Single replacements in a minibinder against a DUF35 domain-containing protein

The target is a DUF35 domain-containing protein from Candidatus Hakubella thermalkaliphila.

Target sequence: MESKIMGYQCQKCGKIHYPFHLRCSSCGARDFELCDLPDEGVLLTFTRLSALPEGYDVRTLNLGIVELSNGVRVTGQVLTDNMKIGMKVKVTVGTVREIMGEPVAGFQFLAT

Starting binder sequence: GVVYPDEQYGDPFYDLFKMFVAFSETSDDDEEPRYEFLQMLDLFTEKERKRLFRYLESLDLSKFSDRMKKTFEIKGETLEDYVEEEEEEEQ

Predicted structure:
Amino acid sequence: MESKIMGYQCQKCGKIHYPFHLRCSSCGARDFELCDLPDEGVLLTFTRLSALPEGYDVRTLNLGIVELSNGVRVTGQVLTDNMKIGMKVKVTVGTVREIMGEPVAGFQFLAT
Amino acid sequence: GVVYPDEQYGDPFYDLFKMFVAFSETSDDDEEPRYEFLQMLDLFTEKERKRLFRYLESLDLSKFSDRMKKTFEIKGETLEDYVEEEEEEEQ
């Protein structure tokens, strides 16, 4: 099931933020309303994380920073090993990790 | 462009450091906190975050630490929540 990703729009100046900010980074105001974020963007950078094994397995998590079409930057999992800076991605939300049996939701980036 | 540091180790928190350093070199906006880094931290446990911050402190990133302090203040948190001492756990 696909979830809608929401940003936080300052009610004074209109700047859109993600994640939640206590104060607007532009004008300092505290009033925000939810707004939709675009589901398209460009991969700005990435890395491949190898988790330290508790046993003998090594796992890799591909992380990236994406600039959405509205300029907001988000961090999440890249769902392809064929990562290149500048590639276009579609953005969804899904389970990125499970920690002690609890799912961790986050952004996921699919190559288009 | 993004600049990656030299490859050194397979430590996963060193890989985070490489991305973190490379991305910090791509922005001239000292007034914007590093929210991209904070978003990344939400994917990790508190123990993993504490380990990363202890590693970062060893690298003498004081200029970056000031940006992080500002980001945490705006977020309503403190940097000290992430850099407390290493041996107070009940494991």

All structures and effects described here come from computational prediction, not measurement, and may not reflect real binding.

The first variant carries p.Glu36Tyr in binder helix 2, where the glutamate lies against target Ile65 and Arg73 and makes a backbone hydrogen bond to Thr75. Predicted binding drops relative to the starting design, which remains the current lead. The variant cannot be placed on the target with confidence, perhaps because a rigid ring fits poorly where a flexible chain lay.

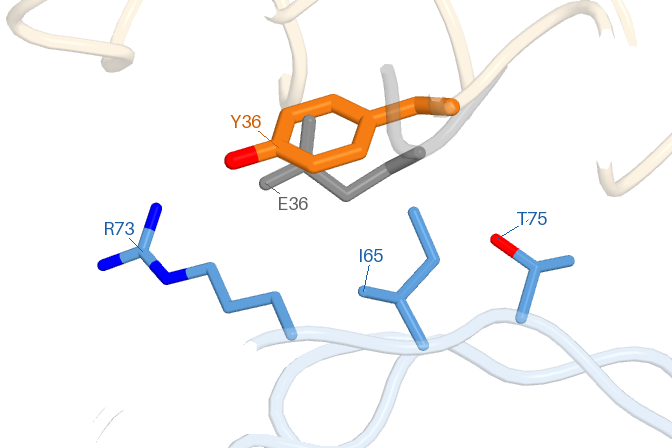
Replacement p.Glu36Tyr near target Ile65, Arg73 and Thr75, with the old side chain gray, the new one orange and target residues blue. Throughout, dashed lines are the polar contacts of just the one model drawn; the text counts only contacts that most of the models share.

The replacement p.Tyr4Val alters a binder loop residue that rests on target Ile85. Modelled affinity holds steady, and the lead is unchanged. Valine finds no lasting contact and the binder shifts position, so the Ile85 contact appears dispensable.

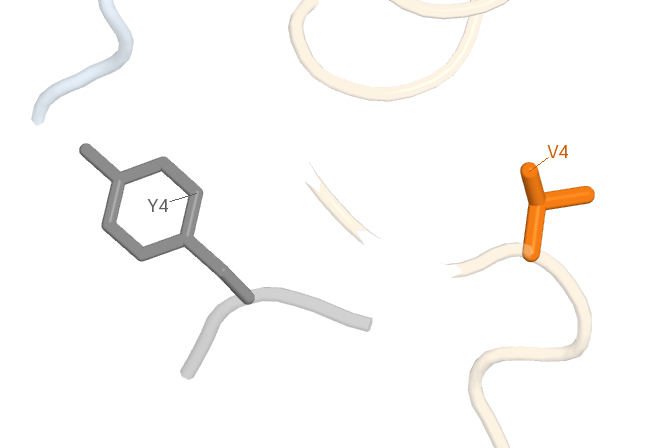
Replacement p.Tyr4Val, with the old binder laid onto the new pose and no target residue close enough to draw.

Binder Met40, in helix 2, only grazes target Leu63 and Thr75. The replacement p.Met40Tyr is predicted to weaken binding and is not kept. No reliable binding arrangement emerges, suggesting too little room for an aromatic ring against these target strands.

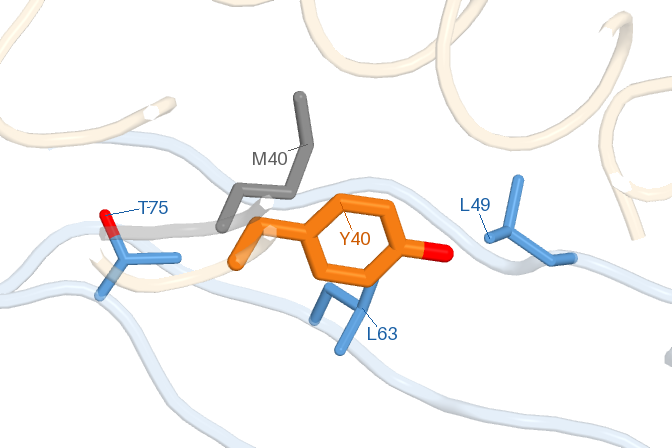
Replacement p.Met40Tyr with target Leu49, Leu63 and Thr75.

In helix 1, p.Phe23Tyr adds a hydroxyl to a binder ring that contacts target Leu44, Thr45, Ile65 and Arg73. Predicted binding rises, and this variant becomes the current lead. Tyr23 stays against Thr45 and Ile65 and hydrogen bonds to Arg73, which binder Glu32 now also touches. The hydroxyl probably suits a site where nonpolar surface meets a charged side chain.

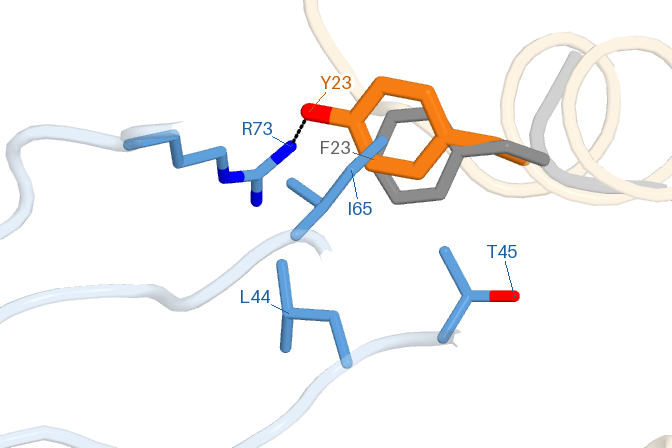
Replacement p.Phe23Tyr with target Leu44, Thr45, Ile65 and Arg73.

The replacement p.Asp28Gln removes a negative charge from a binder loop position with no stable target contact. Computed affinity goes up, and Gln28 joins Tyr23 in the current lead. The glutamine makes no stable contact either. Binder Leu16 gains target Thr47, while binder Glu36 loses its backbone hydrogen bond to Thr75, changes that do not clearly explain the gain.

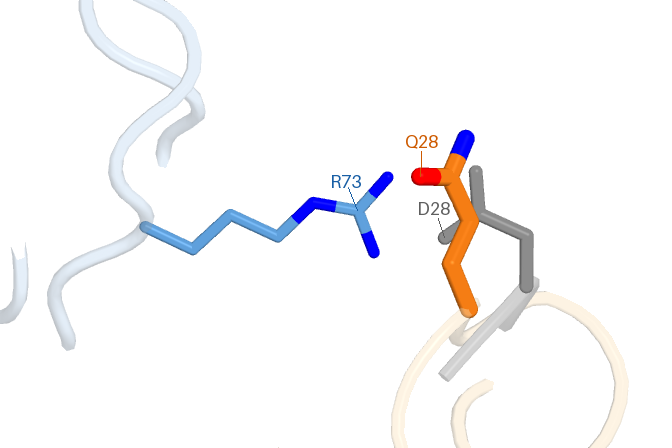
Replacement p.Asp28Gln with target Arg73.

Binder Tyr9 is another loop residue without a lasting target contact. The replacement p.Tyr9Phe is expected to weaken binding and is set aside. Phe9 does not engage the target, and binder Glu32 gains a salt bridge to target Arg73, so the contacts leave the decline unexplained.

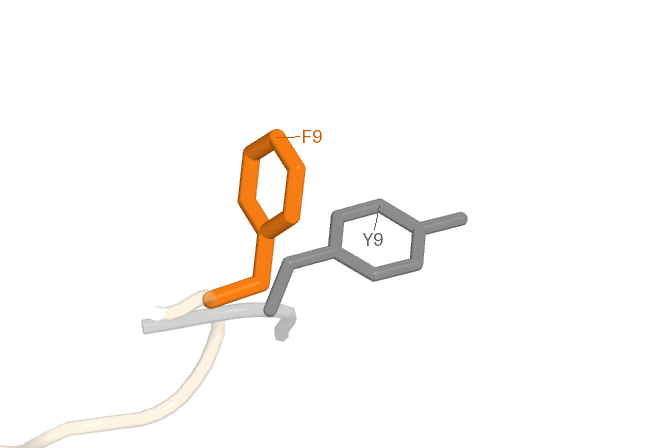
Replacement p.Tyr9Phe, with no target residue close enough to draw.

In the current lead, binder Glu36 lies against target Ile65, Arg73 and Val74 and hydrogen bonds to Thr75, including its backbone. Given p.Glu36Ala, predicted binding drops, and the glutamate stays. Alanine only brushes Thr75, and binder Tyr23 loses its hydrogen bond to Arg73. A methyl group is probably too short to cover this surface, and it offers no polar partner.

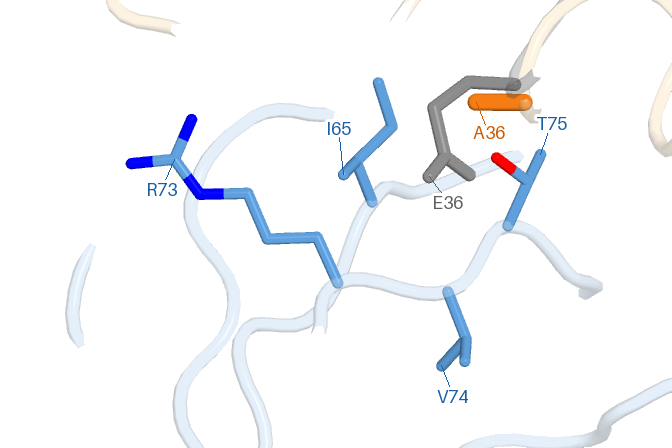
Replacement p.Glu36Ala with target Ile65, Arg73, Val74 and Thr75.

The replacement p.Met19Leu changes a residue of binder helix 1 that lies along the target strand at Thr45, Phe46 and Thr47. Modelled affinity goes down sharply, and the lead stands. Leucine touches only the two threonines, and binder Leu16, Phe20 and Tyr23 each lose a contact. A branched side chain may follow this strand less well than the flexible methionine.

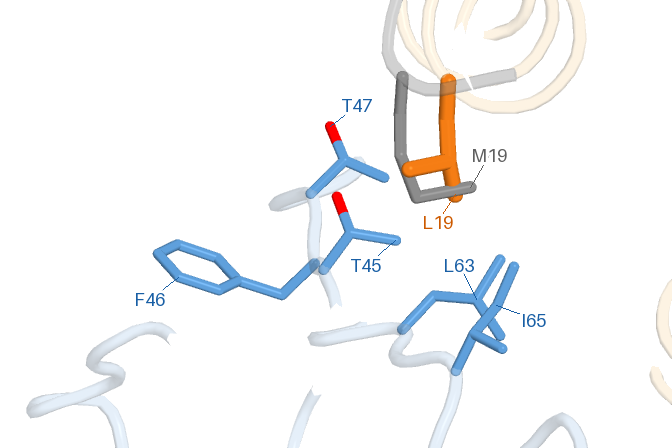
Replacement p.Met19Leu with target Thr45, Phe46, Thr47, Leu63 and Ile65.

The replacement p.Glu36Tyr is next made in the lead carrying Tyr23 and Gln28, where the glutamate spans target Ile65 and Arg73 to Thr75. It is predicted to weaken binding greatly and is discarded. Tyrosine retains Arg73 and has a backbone hydrogen bond to Thr75, but gives up Ile65 and Val74. Binder Leu79 and Glu87 also leave target Pro19 and Leu22. The ring seems unable to follow the glutamate's path.

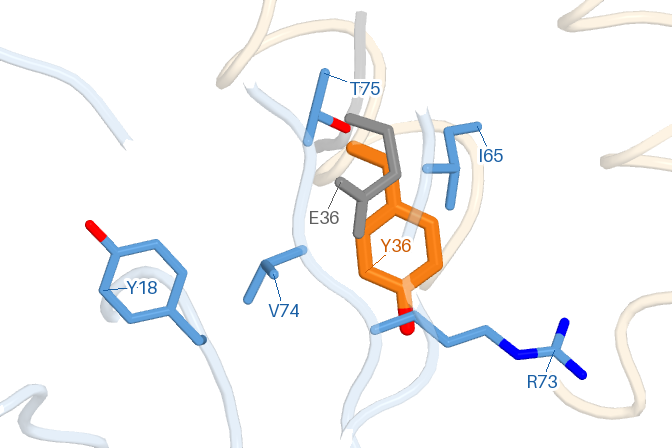
Replacement p.Glu36Tyr with target Tyr18, Ile65, Arg73, Val74 and Thr75.

With p.Met40Val, a shorter, branched side chain takes the place of the binder methionine that now rests on target Leu63. Predicted binding rises, and Val40 is carried forward in the current lead. Valine keeps the Leu63 contact, although binder Leu16, Tyr23 and Phe44 each lose one. Together with the tyrosine result, this suggests a tight site best filled by a compact hydrophobic residue.

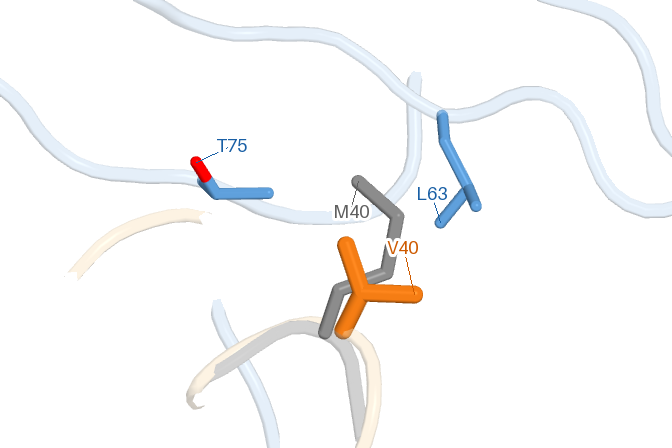
Replacement p.Met40Val with target Leu63 and Thr75.

The replacement p.Thr26Ile affects a position in binder helix 1 that has no persistent target contact. Computed affinity holds steady, so the threonine remains. Ile26 makes a backbone hydrogen bond to target Arg73, and binder Pro12, Phe13 and Tyr23 gain contacts while Leu16 loses target Leu49. These changes may offset one another.

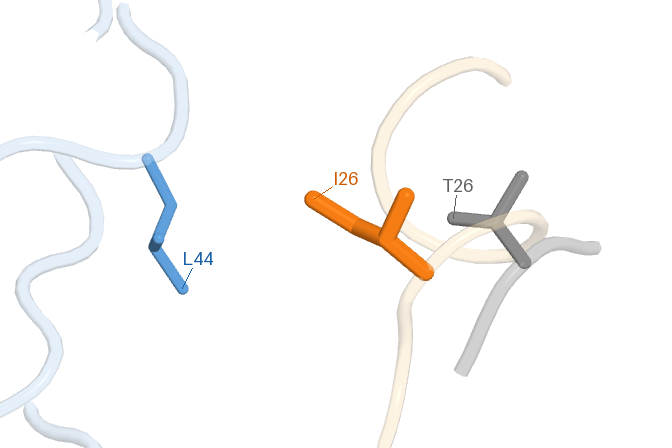
Replacement p.Thr26Ile with target Leu44.

In the lead containing Val40, binder Met19 still contacts target Thr45, Phe46 and Thr47. Here p.Met19Leu is predicted to weaken binding severely and is not adopted. Leucine touches all three residues this time, while binder Glu36 loses target Ile65. The penalty in both backgrounds therefore probably reflects side-chain shape more than the loss of Phe46.

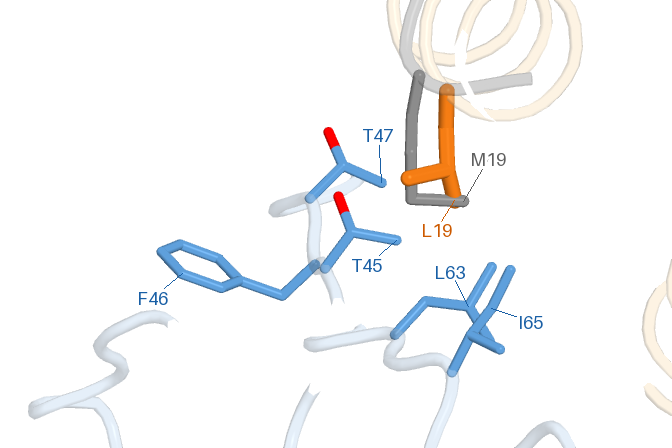
Replacement p.Met19Leu with target Thr45, Phe46, Thr47, Leu63 and Ile65.

The replacement p.Tyr82Ala removes a ring from binder helix 5 that does not consistently reach the target. Predicted binding stays level, and the lead is retained. Alanine has no lasting contact either, and binder Lys47 and Glu48 pick up target Glu54. The ring appears to contribute little to binding.

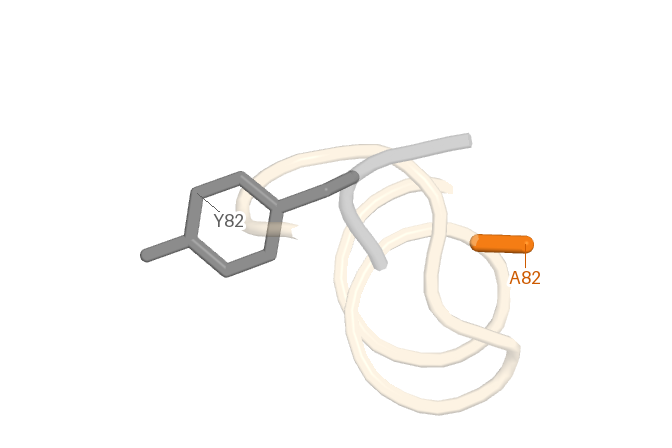
Replacement p.Tyr82Ala, with the old binder laid onto the new pose and no target residue close enough to draw.

Binder Ser58, in helix 3, likewise has no regular partner on the target. Under p.Ser58Ala, modelled affinity goes down, and the serine is kept. Ala58 makes no stable contact, while binder Tyr23 gains target Thr45 and binder Leu16 loses Leu49. The same exchange accompanied the neutral p.Thr26Ile, so the cause is unclear.

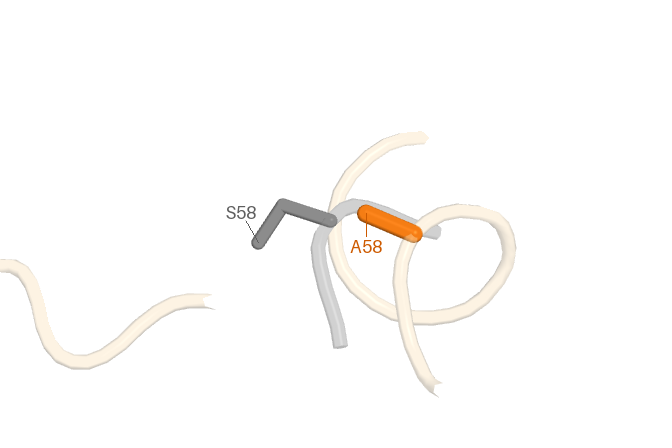
Replacement p.Ser58Ala, with no target residue close enough to draw.

Leu43, in binder helix 2, sits against target Val96 and makes a backbone hydrogen bond to Arg97. The replacement p.Leu43Asn is expected to weaken binding markedly and is rejected. Asparagine scarcely reaches Val96, the hydrogen bond disappears and the binder moves, with its Leu16, Val40 and Thr45 leaving target Leu49, Leu63 and Ile99. The leucine probably serves as a hydrophobic anchor that a polar amide cannot provide.

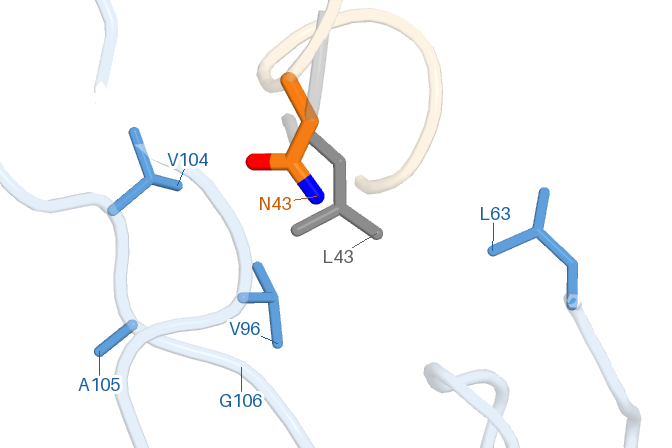
Replacement p.Leu43Asn with target Leu63, Val96, Val104, Ala105 and Gly106.

The replacement p.Glu48Gln neutralizes a residue of binder helix 3 that forms a salt bridge with target Arg97. Predicted binding drops, and the lead does not change. Glutamine instead touches target Pro53 and hydrogen bonds to its backbone. This and several new contacts elsewhere apparently fail to compensate for the lost charge pair.

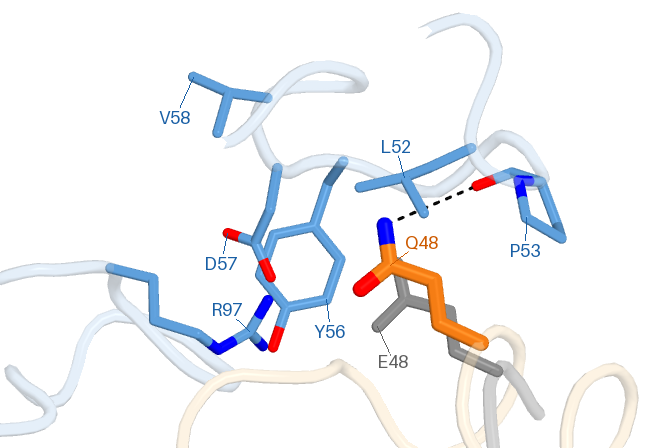
Replacement p.Glu48Gln with target Leu52, Pro53, Tyr56 and Arg97.

With p.Glu36Arg, the charge is reversed at the binder position that covers target Ile65, Arg73 and Val74 and hydrogen bonds to Thr75. Computed affinity holds steady, and the lead keeps its glutamate. Arginine covers the same three residues, makes a backbone hydrogen bond to Thr75, and bonds to the backbones of target Tyr18 and Arg73. Given the alanine and tyrosine results, a long, flexible chain with a polar tip seems to matter more than the sign of its charge.

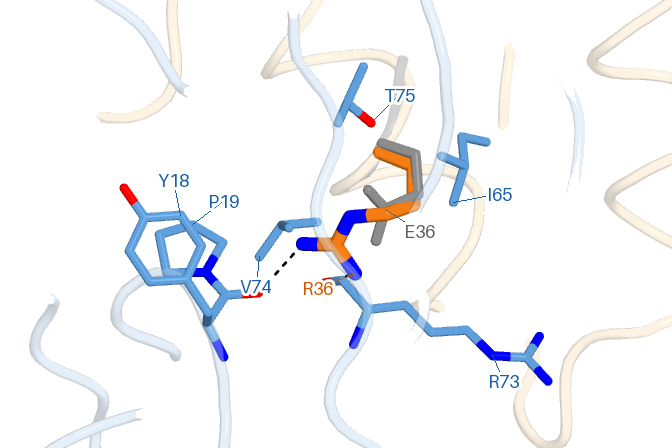
Replacement p.Glu36Arg with target Tyr18, Pro19, Ile65, Arg73, Val74 and Thr75.

Binder Gln39, in helix 2, contacts target Tyr18 and Thr75 and hydrogen bonds to the Thr75 backbone. The replacement p.Gln39Tyr is predicted to weaken binding greatly and is not taken forward. The modelled placement of the binder becomes unreliable. The ring probably crowds this site and cannot reproduce the amide's hydrogen bond.

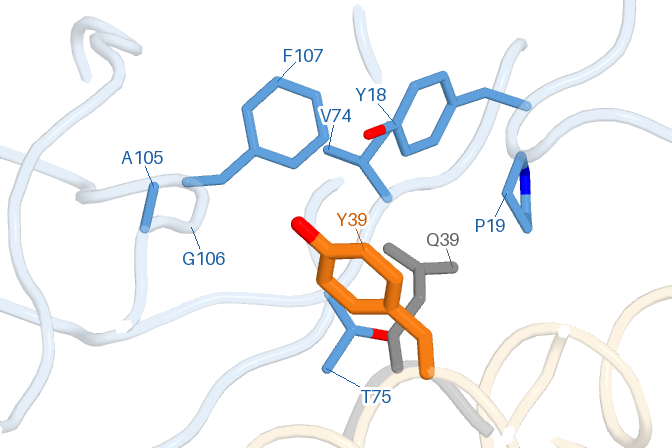
Replacement p.Gln39Tyr with target Tyr18, Pro19, Val74 and Thr75.

The replacement p.Phe20Tyr adds a hydroxyl to a ring in binder helix 1 that rests on target Ile65. Predicted binding drops steeply, and the phenylalanine stays. Tyr20 keeps Ile65 and adds a hydrogen bond to target Thr75, so the contacts alone do not explain the loss. The hydroxyl may be costly to bury, or may compete with binder Glu36 for Thr75.

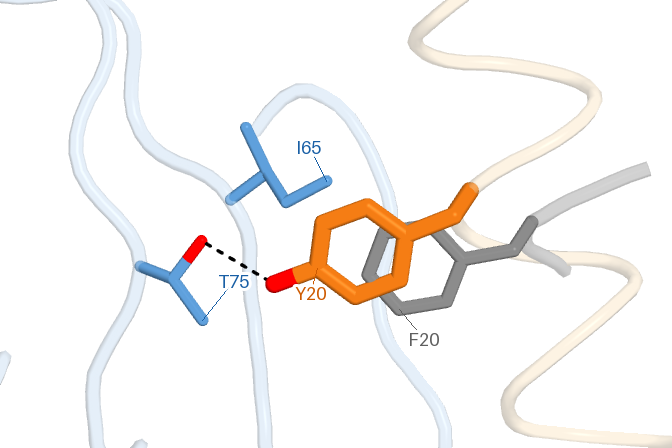
Replacement p.Phe20Tyr with target Ile65 and Thr75.

The best design overall combines p.Phe23Tyr, p.Asp28Gln and p.Met40Val. It has a confidently modelled interface and is predicted to bind far better than the starting design.

Final binder sequence: GVVYPDEQYGDPFYDLFKMFVAYSETSQDDEEPRYEFLQVLDLFTEKERKRLFRYLESLDLSKFSDRMKKTFEIKGETLEDYVEEEEEEEQ

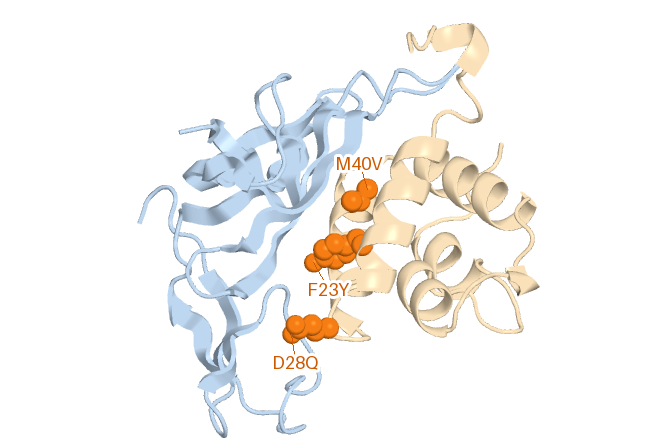
The whole final complex, with the target pale blue, the binder pale orange and the side chains that differ from the start as orange spheres.

The predictions favor a binder whose first two helices fit closely against the target's strands. The preferred nonpolar residues are a flexible methionine at binder position 19 along target Thr45 to Thr47, phenylalanine at 20 on Ile65, a compact valine at 40 on Leu63, and leucine at 43 on Val96. Polar groups are favored at specific sites: tyrosine at binder position 23 for target Arg73, a long glutamate or arginine at 36 across Arg73 to Thr75, glutamine at 39 for the Thr75 backbone, and a negative charge at 48 opposite Arg97. Away from direct contact, the models prefer binder Gln28, Tyr9 and Ser58 for reasons that remain unclear.

The predictions argue against tyrosine at binder positions 20, 36, 39 and 40, leucine at 19, alanine at 36, asparagine at 43 and glutamine at 48. An added hydrogen bond is not enough on its own, and the favored side chains are those whose shape and polarity suit the patch of target beneath them.